The target was a DUF732 domain-containing protein from Mycobacterium sp. 1245111.1.

Target sequence: MGATLTAIALQGLLWFSTPTAHADPIDDRFLAALQSRQITYKSAEAAIAAAHQVCTELGEGRTKADVAQEVIDRSGLDPYHAGYFVGASVGAYCPQFSD

Starting nanobody, numbered sequentially along the chain: QVQLQESGGGLVQAGGSLRLSCAASGRTDILKAMGWFRQAPGKEREFVAAIKLSSGITYDADSVKGRFAISRDNAKNTVYLQMNSLKPEDTAVYYCAAKRGRSLSPRTDAYDYWGQGTQVTVSS

Predicted starting complex, target first:
């Protein structure tokens, strides 16, 4: 049963669980860095997931420029804020890719 | 302006170990990162591991994580690849690469200087 959407048995509640109950200091610092540049996001979990996606794509051999363009395309951030997002993501989760 | 010389390749039985060395010479002051790639016959050159020379931060490909370890000796301008638990699939020519930028990229086109390669053959 792949759909958590259907957990309505006996008491039929849809659960949209968020794993943010675990306060990871790295995640907190990352989110603070985004907030310092007033980068908005749908949720903390979505921002953190997008940061890990940045690291995954860099690990697959994509350039930082290409990854930043994808951030622009998916989020609507301007190029400055998209570049900042990529840099903050790398600093937090994949410093092997930092300059 | 920069020359890279690999050594330490050879024939080894599966499960064995081998240590590769790459000595950099020439204008080594411009190098910020070094790494290892490998190429098996008929395959594309693939990333193995890299290290930031100043900080020692490393990056290993998933296929070698836990088995291979990159290290450096800045006094000798040399990086090493310790290869443990070798498998026949590790058989390849191993190339040392170096770059002027600090990021540890798995892309071949990010590396400015290349060695001639050293053959590693793992027999089953």
């Amino acid at each position: 049963m792949g759909a958590t959407l259907t957990a309505i048995a006996l008491q039929g509640l849809l659960w949209f669980s968020t794993p943010t109950a675990h306060a990871d200091p790295i995640d907190d610092r990352f989110l603070a860095a985004l907030q310092s540049r007033q980068i908005t996001y749908k949720s903390a979990e979505a921002a953190i997931a997008a940061a890990h996606q940045v690291c995954t794509e860099l690990g697959e051999g994509r350039t930082k420029a290409d990854v930043a363009q994808e951030v622009i395309d998916r989020s609507g951030l301007d190029p400055y804020h998209a570049g900042y997002f990529v840099g903050a993501s790398v600093g937090a989760y994949c410093p092997q890719f930092s300059d | 302006q920069v020359q890279l010389q690999e050594s330490g390749g050879g024939l080894v039985q599966a499960g064995g170990s081998l240590r590769l060395s790459c000595a950099a010479s020439g204008r080594t002051d411009i190098l910020k990162a070094m790494g290892w790639f490998r190429q098996a016959p008929g395959k594309e050159r693939e990333f193995v591991a890299a290290i930031k020379l100043s900080s020692g931060i490393t990056y290993d490909a998933d296929s070698v994580k836990g088995r291979f370890a990159i290290s450096r000796d800045n006094a000798k301008n040399t990086v090493y690849l310790q290869m443990n638990s070798l498998k026949p699939e590790d058989t390849a020519v191993y190339y040392c690469a170096a770059k002027r930028g600090r990021s540890l990229s798995p892309r071949t086109d990010a590396y400015d200087y290349w060695g001639q390669g050293t053959q590693v053959t793992v027999s089953s």

All structures were modelled, and every statement about binding is a prediction drawn from those models rather than a measurement.

The substitution p.Arg107Gln, in the binder's CDR3, was predicted to diminish binding. It exchanged a long, positively charged side chain for a shorter neutral one. Neither the starting design nor the mutant could be placed reliably on the target, so the decline could not be traced to any contact.

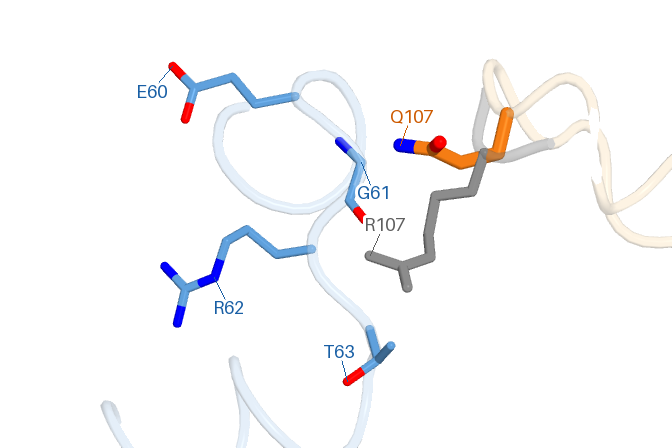
The p.Arg107Gln site near target residues Glu60 to Thr63, with the old side chain in gray, the new one in orange and the target's residues in blue. Here and below, any dashes link polar atoms that lie close in one sampled model; a bond that most other predictions lack is treated as absent in the text.

The mutant p.Lys52Arg + p.Arg102Ser + p.Leu104Gly + p.Arg107Trp also ranked worse than the starting design. It kept a positive charge at CDR2 position 52, but removed two arginines and the leucine side chain from CDR3. Its binding mode remained unresolved, and no single substitution could be held responsible.

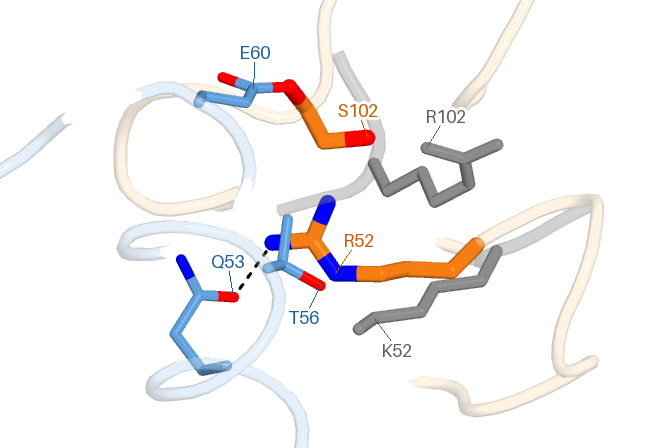
The p.Lys52Arg and p.Arg102Ser sites near target Gln53, Thr56 and Glu60, with the earlier binder laid onto the new pose.

With p.Ile57Leu, in CDR2, predicted affinity rose, and this mutant became the best design so far. The model now settled on a defined complex, in which Leu57 lay against Pro95 and Gln96, helical residues near the end of the target sequence. Leucine and isoleucine are equally large and both nonpolar, but leucine branches one carbon further from the backbone. That shape may have fitted the proline ring and glutamine side chain more comfortably.

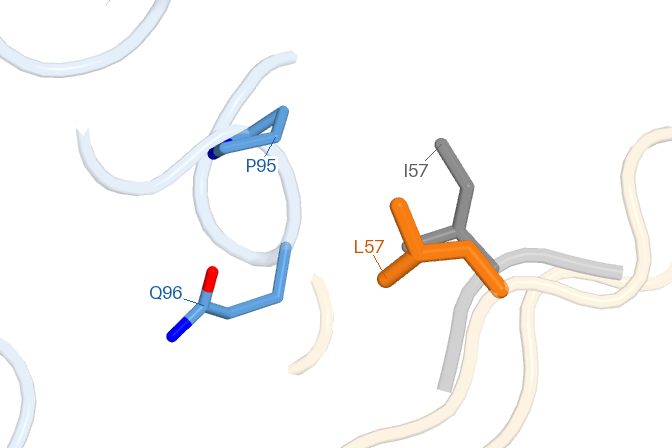
The p.Ile57Leu site beside target Pro95 and Gln96.

Introduced into the Leu57 design, p.Ser103Asn was expected to hurt binding severely. Ser103, in CDR3, had rested on the target's Phe97 and formed a hydrogen bond to its backbone. With the larger asparagine, no dependable complex emerged. The loop as it then stood may have been unable to accommodate an amide in place of the small hydroxyl, and serine was kept.

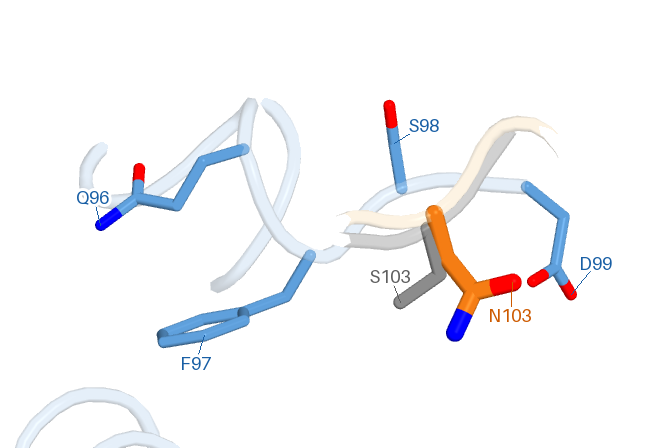
The p.Ser103Asn site with target residues Gln96 to Asp99.

The combination p.Lys52Leu + p.Ser103Leu + p.Leu104Gln + p.Pro106Tyr ranked far worse than the best design so far. Lys52 had hydrogen-bonded to the backbone of target Pro95 and Ser98, made a further bond to Ser98 and lain against Gln96. Leu104 had touched Gln96 and shared a backbone-to-backbone hydrogen bond with it, while Pro106 only grazed target Leu58, Gly59, Gly61 and Phe97. The mutant had no reliable position on the target. Leucine side chains cannot replace the hydrogen bonds of Lys52 or Ser103, which may have contributed, although the four effects could not be separated.

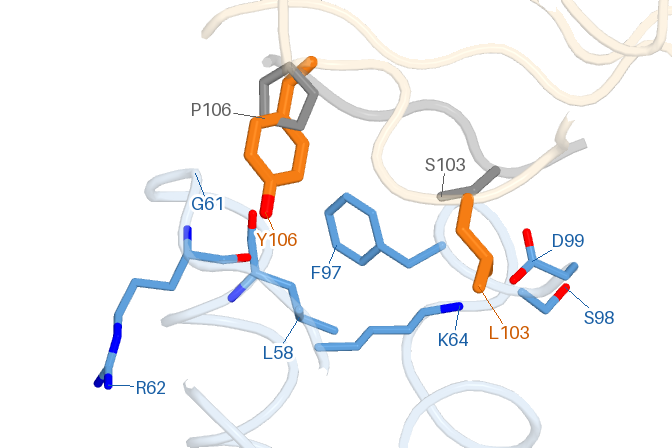
The p.Ser103Leu and p.Pro106Tyr sites, laid onto the earlier pose, near target Leu58, Gly61, Lys64 and Phe97.

Predicted affinity was essentially unchanged by p.Pro106Arg. Where proline had made only glancing contacts, arginine formed a hydrogen bond to the backbone of target Gly59 and lay along Glu60 and Gly61. Elsewhere, Ser103 lost its bond to the Phe97 backbone. Gains and losses may have cancelled, and proline stayed in the design.

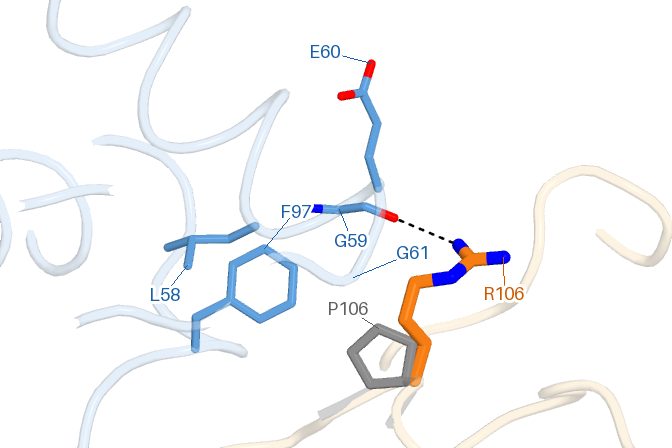
The p.Pro106Arg site with target Leu58 to Gly61 and Phe97.

The CDR3 mutant p.Ser105Thr was expected to be a much stronger binder, and it became the best design so far. Ser105 had made no consistent contact with the target, whereas threonine brushed Phe97, and the neighbouring Pro106 now sat against target Gly59. These additions seemed too modest to explain so large a gain. Threonine keeps the hydroxyl and adds a methyl group, and it may have helped to hold the loop in a shape suited to this surface.

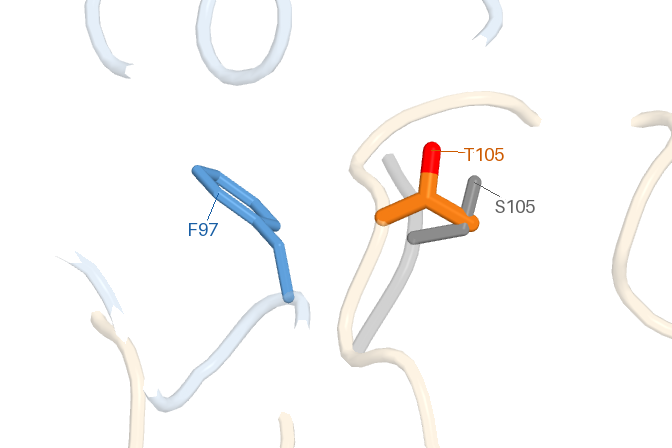
The p.Ser105Thr site beside target Phe97.

Predicted affinity fell sharply with p.Tyr59Leu, in CDR2. The binder's tyrosine had covered both Gln96 and Phe97 of the target, but leucine reached only Phe97. Ser103 also lost its hydrogen bond to the Phe97 backbone, and a new contact between Pro106 and target Gly61 did not make up the difference. A broad, flat ring probably spanned the two helical residues better than a branched aliphatic side chain could.

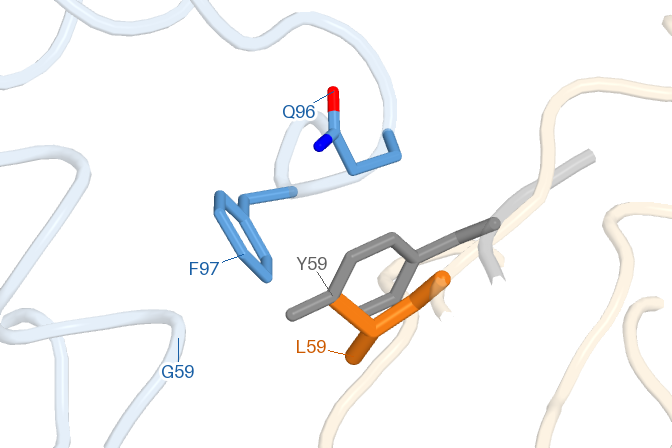
The binder's p.Tyr59Leu site with target Gly59, Gln96 and Phe97.

The mutant p.Lys52Asn + p.Leu57Tyr + p.Tyr59Ile + p.Arg102Tyr was expected to be a much weaker binder than the Thr105 design. It altered three CDR2 residues gathered around target Gln96, shortening the hydrogen-bonding lysine, enlarging position 57 and removing the ring at position 59. It also replaced Arg102, which had lain against target Asp99, where a positive charge is a natural partner. The model no longer found a clear binding mode. The result agreed with a need for an aromatic residue at position 59, but did not isolate it.

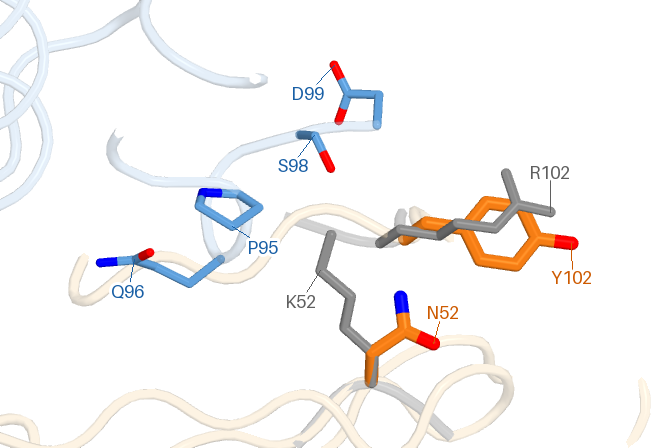
The p.Arg102Tyr and p.Lys52Asn sites, laid onto the earlier pose, with target Pro95, Gln96, Ser98 and Asp99.

When p.Ser103Asn was tested again, now alongside Thr105, it ranked about level with the best design so far and was not adopted. Asparagine stayed against target Phe97 without making the serine's hydrogen bond, and Pro106 shifted its contact from target Gly59 to Gly61. The only difference from the earlier, heavily penalised Asn103 mutant was threonine at position 105. The cost of a substitution therefore depended on the rest of the loop, and the Ser103 hydrogen bond appeared dispensable in this setting.

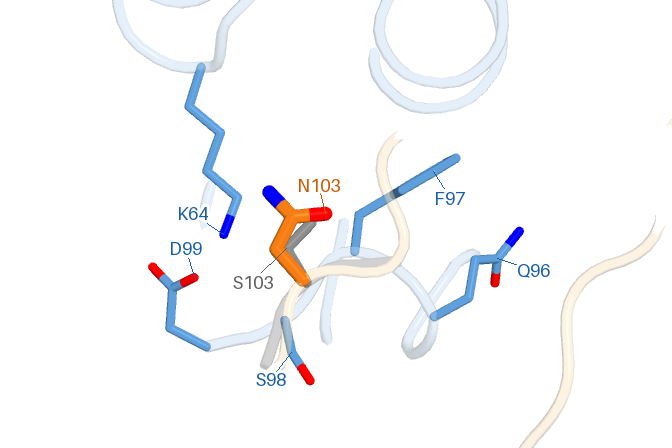
The p.Ser103Asn site with target Lys64 and Gln96 to Asp99.

The substitution p.Leu104Asp was predicted to diminish binding greatly. Leu104 had lain against target Gln96, with their backbones joined by a hydrogen bond, but the mutant could not be docked convincingly. Aspartate could in principle make the same backbone bond, which pointed to the side chain as the cause. A short, charged group offers less nonpolar surface and is costly to withdraw from water.

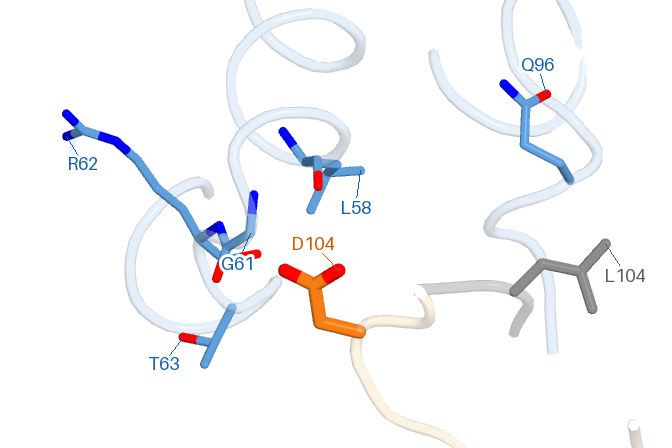
The p.Leu104Asp site, laid onto the earlier pose, with target Leu58, Gly61 to Thr63 and Gln96.

For p.Tyr59Lys + p.Arg102Lys + p.Leu104Phe + p.Arg107Lys, predicted affinity dropped steeply. Arg107 had hydrogen-bonded to the backbone of target Gly61 and lain against Gly61 and Thr63, in a loop of the target. The lysines at 102 and 107 preserved the charge but lacked arginine's flat, multiply hydrogen-bonding head. Meanwhile, position 59 lost its ring over Gln96 and Phe97, and position 104 became bulkier. No defined complex remained, and any of these changes might have contributed.

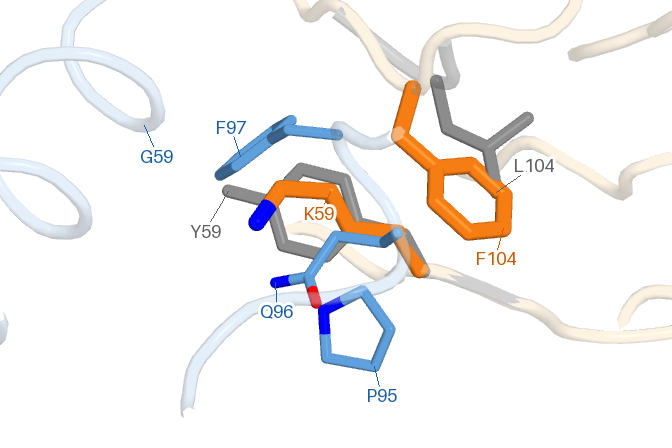
The binder's p.Tyr59Lys and p.Leu104Phe sites, laid onto the earlier pose, with target Gly59 and Pro95 to Phe97.

The substitution p.Thr105Leu was expected neither to help nor to hurt appreciably. Leucine reached further than threonine, making nonpolar contacts with target Leu58 and Phe97, and Pro106 also came to rest on Phe97. Ser103, however, lost its backbone hydrogen bond to that residue. More contact thus brought no net gain, and threonine was retained, although its hydroxyl was evidently not essential.

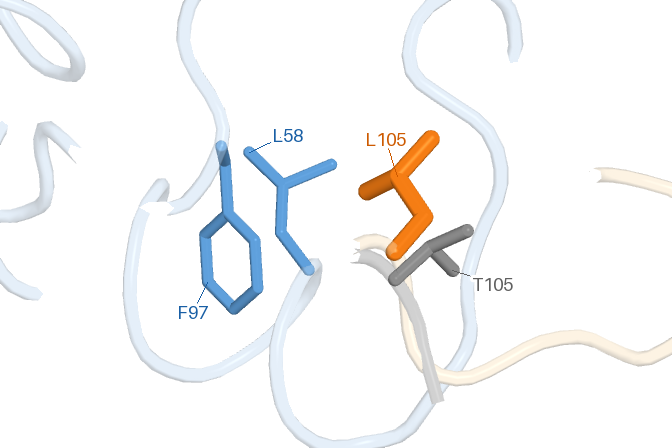
The p.Thr105Leu site with target Leu58 and Phe97.

The mutant p.Leu57Gly + p.Ser103Ala + p.Thr105Ser + p.Arg107Lys ranked far worse, and its placement on the target was uncertain. It removed the side chain that had covered target Pro95 and Gln96, the hydroxyl bonded to Phe97 and the arginine beside Gly61 and Thr63. It also reversed the favourable change at position 105. A large loss was consistent with the earlier results, though it could not be divided among the substitutions.

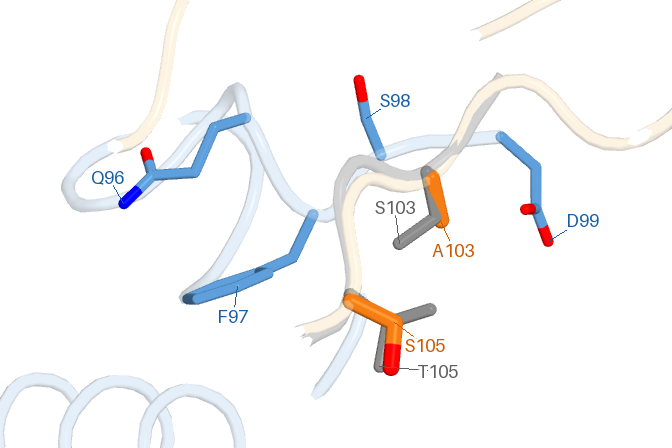
The p.Ser103Ala and p.Thr105Ser sites with target residues Gln96 to Asp99.

The combination p.Ile30Ser + p.Tyr59Phe + p.Ser103Asn + p.Asp112Gln was predicted to boost binding, and it replaced the Thr105 design as the best design so far. The binder's Phe59 kept the ring's contacts with target Gln96 and Phe97 and added one with target Gly59, suggesting that the tyrosine hydroxyl was unnecessary. Asn103 again touched Phe97 without a hydrogen bond, and Pro106 gained contact with target Gly61. Position 30 in CDR1 and position 112 in CDR3 had no lasting target contact before or after. Since Asn103 alone had been neutral, Phe59 was a plausible source of the gain, but indirect or combined effects could not be excluded. All four substitutions were carried forward.

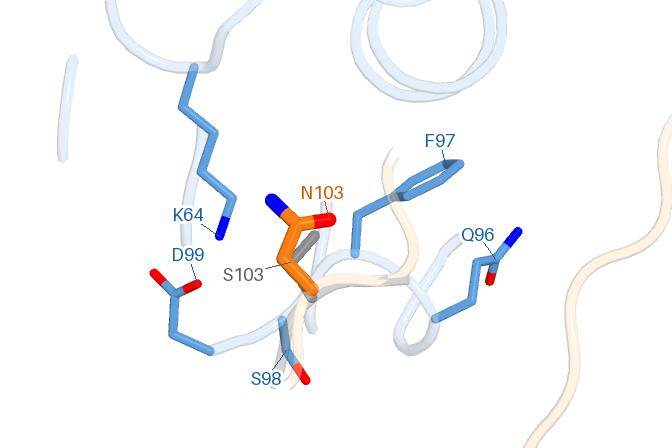
The p.Ser103Asn site in this mutant, with target Lys64 and Gln96 to Asp99.

With p.Ala110Ser, predicted affinity held steady. Neither side chain at this CDR3 position engaged the target consistently, so the added hydroxyl had no evident partner there. Alanine was kept.

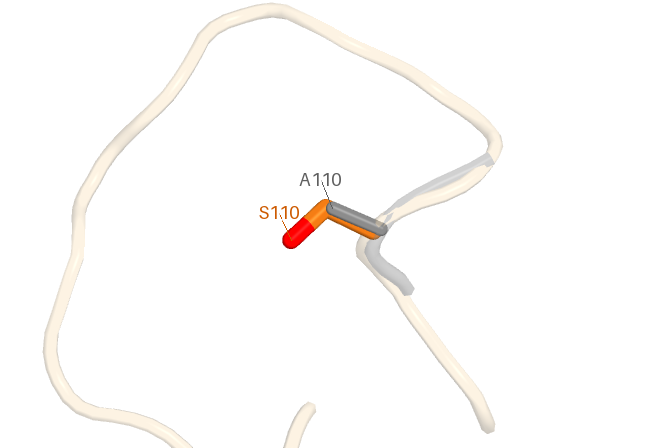
The p.Ala110Ser site, with no target residue close enough to be drawn.

The substitution p.Thr105Ile was expected to hurt binding badly. Threonine had only skimmed target Phe97, yet with isoleucine the complex was no longer well defined, an effect the contacts did not explain. Size alone was an unlikely cause, because leucine had been tolerated, albeit in an earlier design. Nor was branching next to the backbone sufficient, since threonine shares it. The two together may have been more than the loop could accommodate.

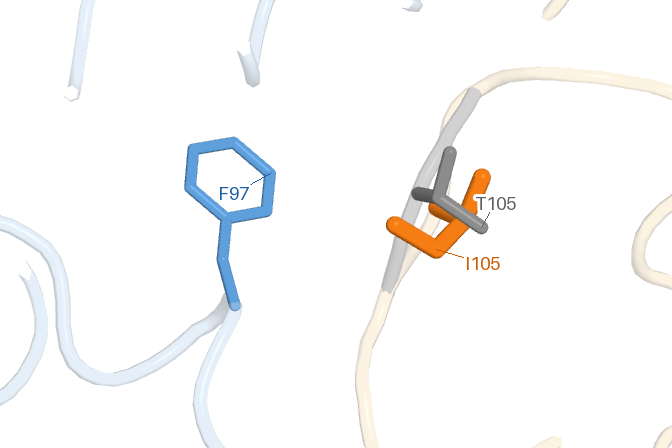
The p.Thr105Ile site, laid onto the earlier pose, beside target Phe97.

The mutant p.Asn103Leu was expected to be a far weaker binder. Asparagine had rested on target Phe97, whereas the similarly sized but nonpolar leucine left the model without a reliable pose. Despite its aromatic neighbour, this position seemed to suit a compact polar residue, perhaps because it also lay near the target's exposed backbone.

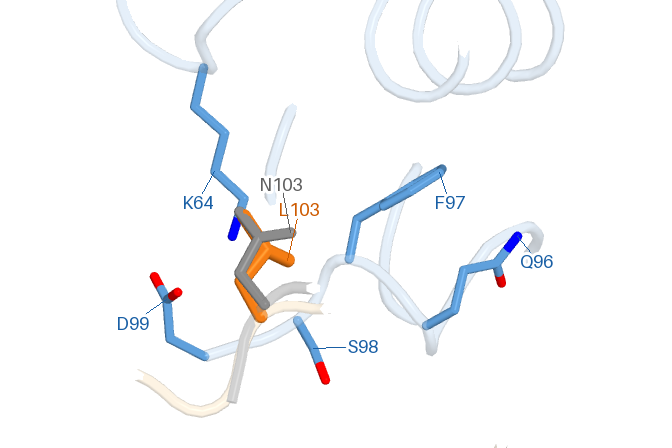
The p.Asn103Leu site, laid onto the earlier pose, with target Lys64 and Gln96 to Asp99.

The best design overall carried p.Ile30Ser + p.Ile57Leu + p.Tyr59Phe + p.Ser103Asn + p.Ser105Thr + p.Asp112Gln. It ranked far better than the starting nanobody, and its interface was modelled with confidence.

Final sequence: QVQLQESGGGLVQAGGSLRLSCAASGRTDSLKAMGWFRQAPGKEREFVAAIKLSSGLTFDADSVKGRFAISRDNAKNTVYLQMNSLKPEDTAVYYCAAKRGRNLTPRTDAYQYWGQGTQVTVSS

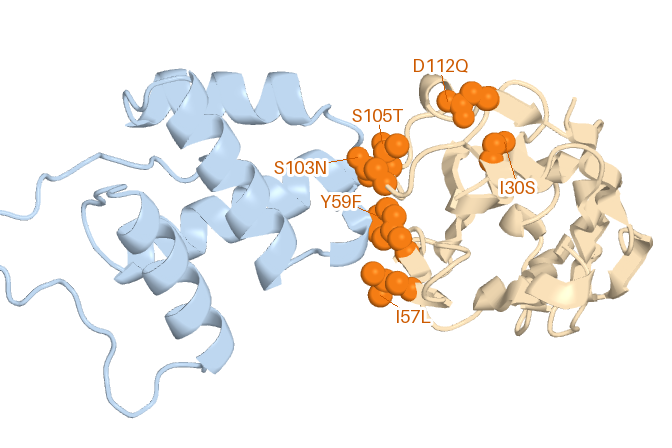
The whole final complex, with the target in pale blue, the binder in pale orange and the side chains that differ from the start as orange spheres.

Taken together, the predictions favoured a binder that gripped the target's Pro95 to Asp99 segment while reaching across to Gly59, Gly61 and Thr63. In CDR2, they favoured leucine at 57 against Pro95 and Gln96, and an aromatic ring at 59 over Gln96 and Phe97. Lys52 supplied hydrogen bonds to Pro95 and Ser98, although it was never changed alone. In CDR3, the preferred arrangement had Arg102 beside Asp99, a compact polar residue at 103 against Phe97, Leu104 on Gln96, threonine at 105, Pro106 against the two glycines and Arg107 bonded to the Gly61 backbone. Arginine at 106 and leucine at 105 were tolerated without benefit, and asparagine at 103 was tolerated only once Thr105 was present. The predictions argued against losing the ring at 59, placing leucine at 103, aspartate at 104 or isoleucine at 105, and returning 105 to serine. The largest modelled gain came from a single methyl group, and added contacts did not by themselves ensure a better design.